# Nanobody substitutions against adenylate kinase

The target is adenylate kinase from Bacteria candidate phyla.

Target sequence: MDTHIQTIKTWLGTGSINIFGLPFAGKDTQGRLFANYLEGVLISGGDILRKSQSNLELQRIMAAGEIIPTSLWEEIVVPFLANPEFAQKPLILSEVGRLQGEERIVEKATLATGHPQKAVILLQLTDQEVWNRFDAAQQEGDRGERADDRRDVIQTRLDSYHHKVMPVIEHYRSNGLLIEVDGAQSRQDVTEQIITSLVARAT

Starting nanobody, numbered sequentially along the chain: QVQLQESGGGLVQAGGSLRLSCKASGIILRFYLVTWYRQAPGKERELVALINKDDITWTVDSVKGRFTISRDNVQNTVYLEMNNLKPEDTAVYYCNAALPGTRAVYWGQGTQVTVSS

The predicted pose of the binder on its target:
Amino acid sequence: MDTHIQTIKTWLGTGSINIFGLPFAGKDTQGRLFANYLEGVLISGGDILRKSQSNLELQRIMAAGEIIPTSLWEEIVVPFLANPEFAQKPLILSEVGRLQGEERIVEKATLATGHPQKAVILLQLTDQEVWNRFDAAQQEGDRGERADDRRDVIQTRLDSYHHKVMPVIEHYRSNGLLIEVDGAQSRQDVTEQIITSLVARAT
Amino acid sequence: QVQLQESGGGLVQAGGSLRLSCKASGIILRFYLVTWYRQAPGKERELVALINKDDITWTVDSVKGRFTISRDNVQNTVYLEMNNLKPEDTAVYYCNAALPGTRAVYWGQGTQVTVSS
């Protein structure tokens, strides 16, 4: 583990790894683990948007439920990634740039700011495995939201994955950046597969 | 003993031009990510333009087509060419240099740009 982590750190430098996953695949958990292991900065699309809350045009678009134009996306992503506090660290991106067209912006922004994207990890589940995990989580009772509202959210995310995220995944596959990982495994086994795959890229 | 010295600011009428310089001593700027920021009174500091060690550049949309960042490695200087200046470009402009993978991050003292209408 420690030798493998050091190998990955040397290969990664200040570069970035972007982690994608279907709902319940554990991308946030793995993102936090690898940010800790690699002494990097964990960044989500939500973090970038929250930093830009003073942008009135962005707030209007988000309130309307509209797609953020790629030019506006670039205007918020580049300054975020250029933060001098990140200069000495790798970045662990949690599904940053998941809509078609945004992947090109992320590639440009990470390269320009000294954090070139060196791998994209996809934590895979079948749709049935997503629903099985959703059902298991519901057994713990209501958490302040109706189960139907949560089911609608998950269905929307699955639909978005298949229609909007998959073209981005295919882009990364065609460029040789994609690492596919079986998300149905235990958390520890997912972590080990990610480590093994990253070591293979580093050697 | 690292220093970044900004110069080239001043008062200019709308539509005018200025060229800002960020000259370094104690480091070799061609290895650094060099970024121009600006901060208007009462506003947060914002990134305006950057140039990395591979000469990849970026400028914020509000100044795209009007501002150009470049580097002269012989002079160890990064420039911000500012054309067609507008009153909203009025700010203190700061140069930042960061060496990737290290704690080497340096700031200049800033130079005032004032654009009158």

Every structure here is a computed model, and every binding outcome is a prediction rather than a measurement.

## 1. G101F

We begin in the binder's CDR3 with G101F, and predicted affinity decreases. Gly101 makes a backbone-to-backbone hydrogen bond with the target's Ala87, whereas the phenylalanine mutant cannot be placed with confidence. Perhaps this close approach favors a small, flexible residue. The starting design remains the current lead.

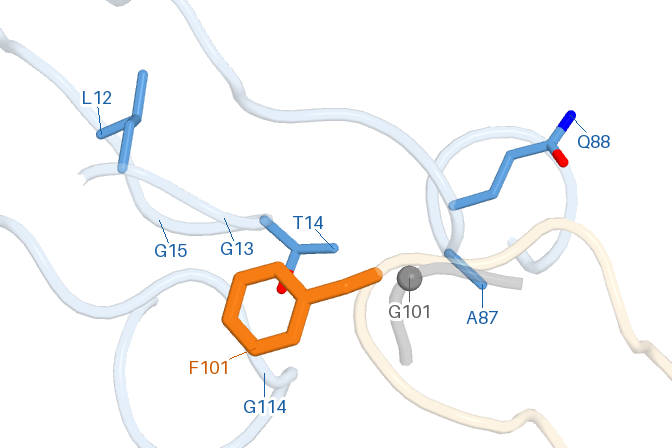
G101F overlaid on the earlier pose near target Thr14 and Ala87, with the old side chain gray, the new one orange and target residues blue. The close-ups each come from a single predicted structure, whose polar contacts are dashed; only those that persist from model to model count as bonds in the text.

## 2. L99K and R103S

With L99K and R103S together in CDR3, the mutant outperforms the current lead in silico and replaces it. Leu99 has no consistent partner, while lysine grazes the target's Ala87. Arg103 rests against target Gln88, while serine hydrogen-bonds to it through the backbone. We cannot tell which substitution deserves the credit.

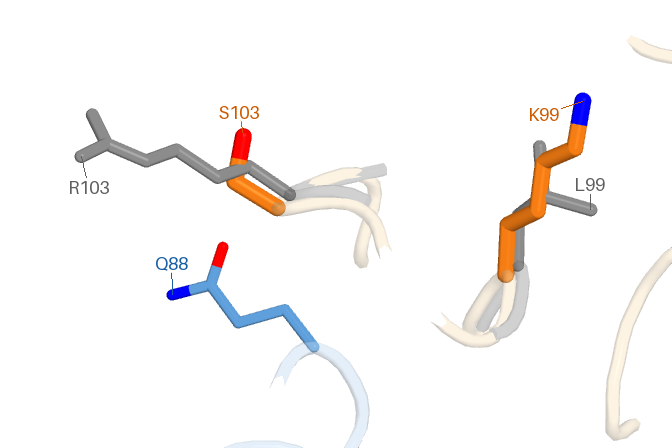
R103S and L99K, shown with target Gln88.

## 3. L50Y

Next comes L50Y in CDR2, and predicted affinity decreases sharply. Leu50 sits against Ala112 on a target helix; with tyrosine, no reliable binding arrangement emerges. A compact hydrophobic side chain suits alanine's methyl group, and a rigid aromatic ring may simply not fit. We keep leucine.

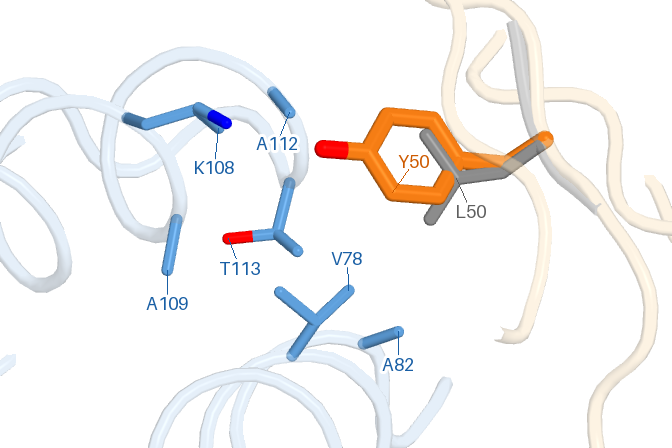
L50Y overlaid on the earlier pose near target Val78, Ala112 and Thr113.

## 4. P100M

Back in CDR3, P100M brings a large increase in predicted affinity. Proline only skims the target's Thr14 and Ala87. Methionine settles against Ala87 and reaches Gly114 and His115 in a target loop, so its long, flexible, nonpolar side chain probably fills space that proline leaves empty. This mutant becomes the current lead.

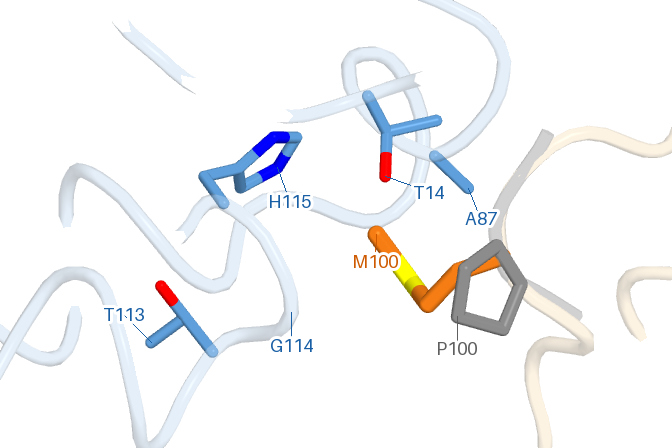
P100M beside target Thr14, Ala87, Gly114 and His115.

## 5. M100R

At the same position, M100R underperforms badly in silico. In place of methionine's fit against target Ala87, Gly114 and His115, we get an uncertain complex. Arginine has the length, but its charged tip is likely costly to bury here. Methionine stays.

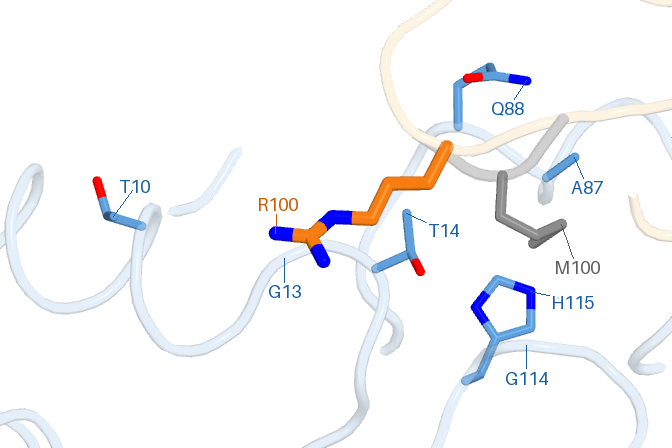
M100R with target Thr14, Ala87, Gly114 and His115.

## 6. W58R

What about W58R, in CDR2? Predicted affinity decreases steeply. Trp58 hydrogen-bonds to the target's Glu74 and lies along a helix, covering Glu74, Glu75, Val78 and Pro79. You might expect arginine to suit those glutamates, yet the mutant finds no dependable placement. The broad ring seems to matter more than opposite charge, and we retain it.

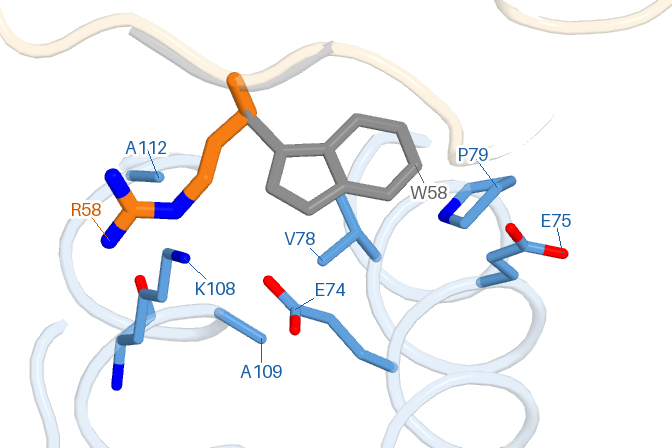
W58R overlaid on the earlier pose along target Glu74, Glu75, Val78 and Pro79.

## 7. L33Y

Moving to CDR1, L33Y underperforms the current lead by a wide margin in silico. Leucine contacts the target's Thr113, and tyrosine extends that contact to Gly114. Meanwhile, the binder's Asn52 loses its hydrogen bond to the backbone of target Ala112. The larger ring may be disturbing its neighbors, so leucine stays.

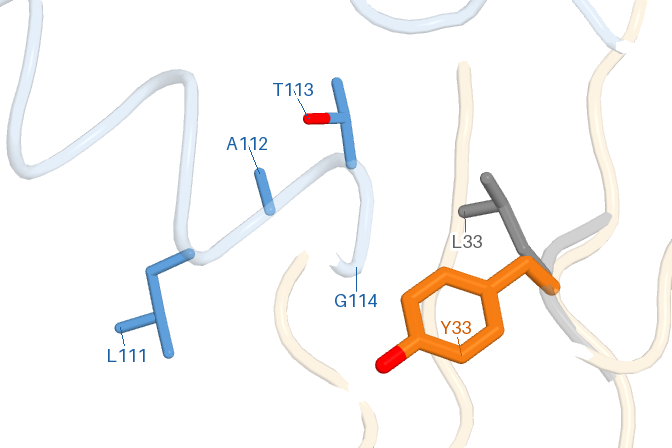
L33Y near target Ala112, Thr113 and Gly114.

## 8. S103I

With S103I in CDR3, predicted affinity is essentially unchanged. In the current lead, serine now only brushes target Gln88, and isoleucine makes fuller contact. However, the binder's Lys64 also comes near the target's Lys108, bringing positive charges together. The effects might cancel, or both might be minor. We keep serine.

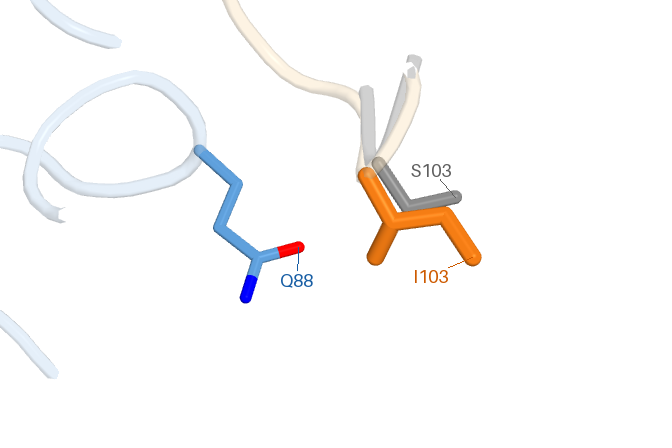
S103I next to target Gln88.

## 9. T102S

One position back, T102S performs about the same as the current lead in silico. Threonine and serine both make only glancing contact with target Ala87 and Gln88, which suggests that threonine's extra methyl group contributes little. The substitution is not carried forward.

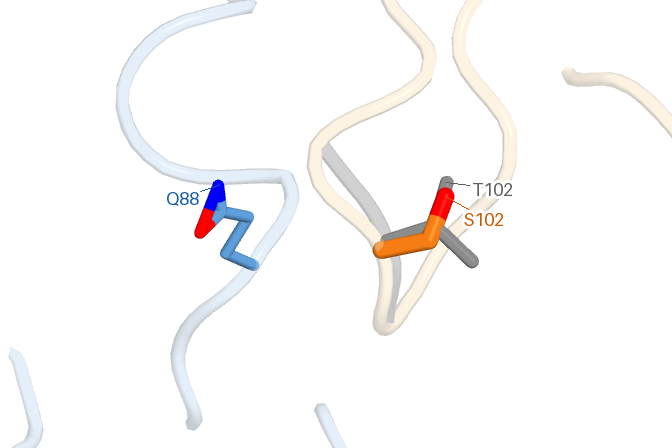
T102S next to target Gln88.

## 10. M100S

For M100S, the decrease in predicted affinity is large. Serine hydrogen-bonds to target Thr14, and the binder's Val105 picks up contact with target Pro84, but methionine's contacts with Ala87, Gly114 and His115 are gone. A short polar side chain apparently cannot make up for that lost surface. The current lead stands.

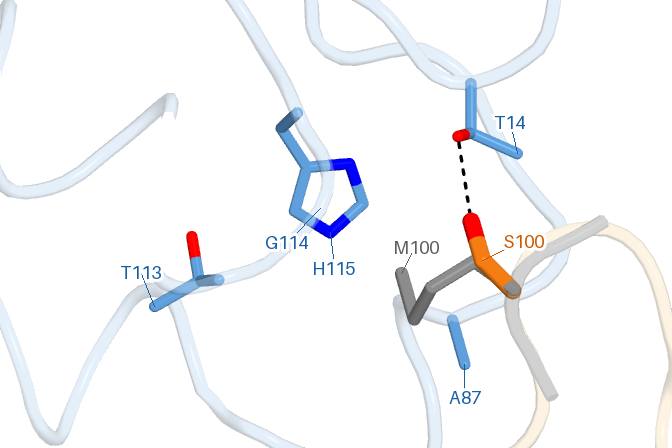
M100S among target Thr14, Ala87, Gly114 and His115.

## 11. N52E

In CDR2, N52E heavily underperforms in silico. Asn52 hydrogen-bonds to the target backbone at Leu111 and Ala112, while the glutamate mutant yields no trustworthy complex. Asparagine's amide can donate hydrogen bonds to backbone carbonyls. Glutamate is longer, negatively charged and normally unable to donate, which plausibly explains the loss. Asparagine stays.

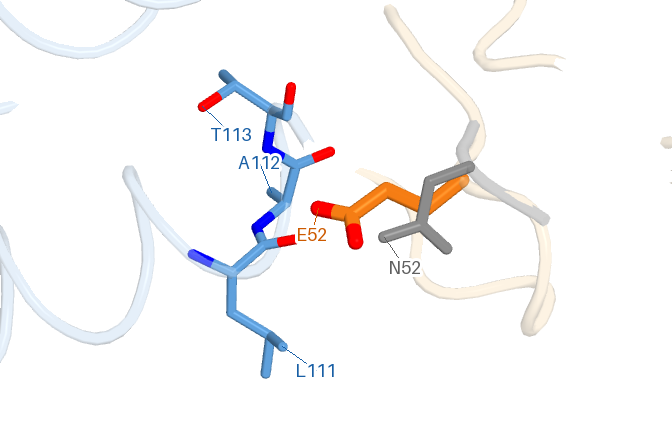
N52E overlaid on the earlier pose near target Leu111, Ala112 and Thr113.

## 12. G101F

Now G101F is made on the current lead, which carries Lys99, Met100 and Ser103, and predicted affinity decreases greatly. This time we can inspect the contacts. The backbone hydrogen bond to target Ala87 survives, the ring meets target Gly13 and Thr14, and binder Val105 touches target Pro84. These contacts don't explain the loss, though replacing glycine may strain the loop. We keep glycine.

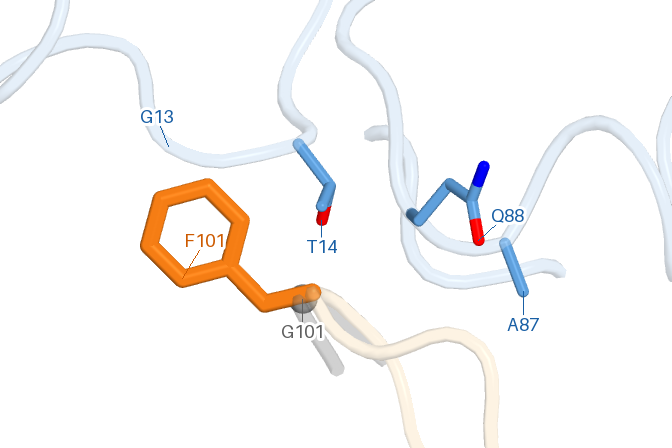
G101F with target Gly13, Thr14, Ala87 and Gln88.

## 13. S103K

Predicted affinity increases with S103K, giving us a new current lead. Where serine scarcely reaches target Gln88, lysine lies against it. Isoleucine makes that contact too, without a gain, so contact alone is not the explanation. Lysine's flexibility and charged tip may better suit this polar loop residue.

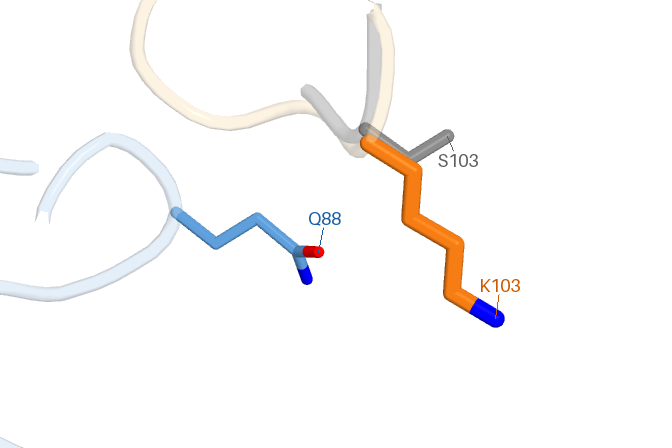
S103K alongside target Gln88.

## 14. L33F

Returning to CDR1, we find that L33F underperforms in silico. Phenylalanine keeps leucine's contact with target Thr113 and adds Ala82. Since tyrosine also loses ground here, aromatic bulk, and not just a hydroxyl group, is the likely difficulty. Leucine is retained.

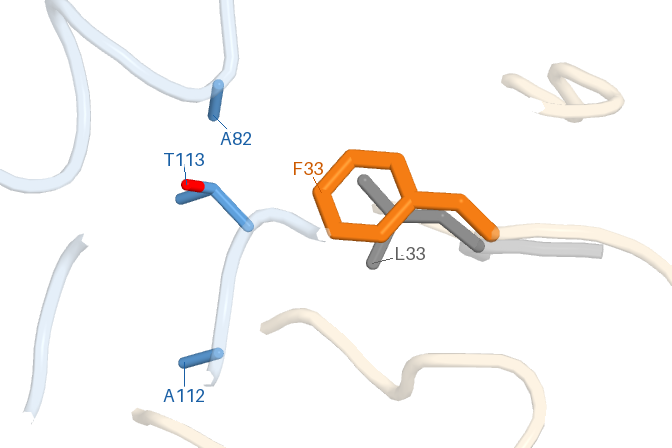
L33F near target Ala82, Ala112 and Thr113.

## 15. M100Q and K103N

Combining M100Q and K103N in CDR3 decreases predicted affinity substantially. Gln100 keeps methionine's contacts with target Ala87 and Gly114 and hydrogen-bonds to the Thr113 backbone, but loses His115. Asn103 trades lysine's packing against target Gln88 for a hydrogen bond. Elsewhere, binder Val60 and Val105 meet target Glu75 and Pro84, respectively.

The result fits a preference for nonpolar bulk at position 100, but we cannot separate the two substitutions. Neither is kept.

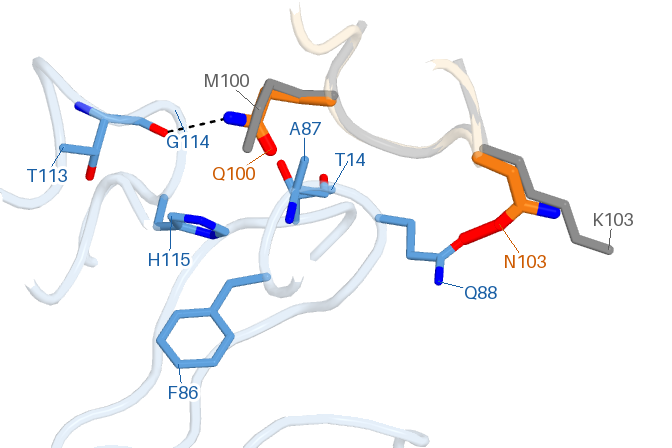
M100Q and K103N with target Ala87, Gln88, Thr113, Gly114 and His115.

## 16. W58Y

With W58Y in CDR2, the mutant underperforms the current lead in silico. Tyrosine still lies against target Glu74 and Val78, but it lacks tryptophan's hydrogen bond to Glu74 and its contact with Glu75. The smaller ring appears to be only a partial replacement, so tryptophan stays.

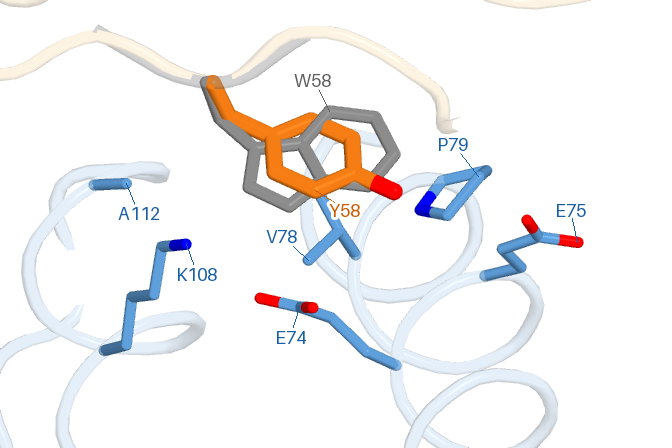
W58Y beside target Glu74, Glu75 and Val78.

## What the predictions favor

The best design overall is mutant 13, which differs from the start by L99K, P100M and R103K. It far outperforms the starting nanobody in silico, and its interface is modeled with confidence.

Final sequence: QVQLQESGGGLVQAGGSLRLSCKASGIILRFYLVTWYRQAPGKERELVALINKDDITWTVDSVKGRFTISRDNVQNTVYLEMNNLKPEDTAVYYCNAAKMGTKAVYWGQGTQVTVSS

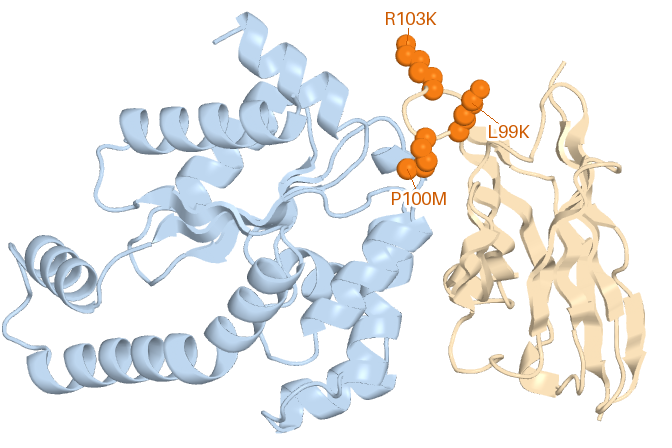
The final complex, with the target pale blue, the binder pale orange and the side chains that differ from the start as orange spheres.

So what does this target want from a binder? Along its Glu74 to Pro79 stretch, the predictions favor tryptophan at binder position 58, offering a broad ring and a hydrogen bond donor. Framework residues Leu47 and Asp61 also contact this stretch but remain untested, and Asp61 sits near the like-charged Glu75.

At the target's Leu111 to Thr113, the predictions favor compact leucines at binder positions 33 and 50, and a neutral donor, Asn52, for the target backbone. Ile56 adds nonpolar contact there.

In CDR3, they favor long, nonpolar Met100 against target Ala87, Gly114 and His115, then Gly101 for the backbone hydrogen bond to Ala87, and Lys103 against Gln88. Position 102 accepts threonine or serine, and the contribution of Lys99 is unresolved.

The predictions argue against aromatic rings at binder positions 33, 50 and 101, glutamate at 52, arginine or tyrosine at 58, and charged or short polar side chains at 100. Several mutants gain contacts while losing predicted affinity, so always ask what a new contact displaces.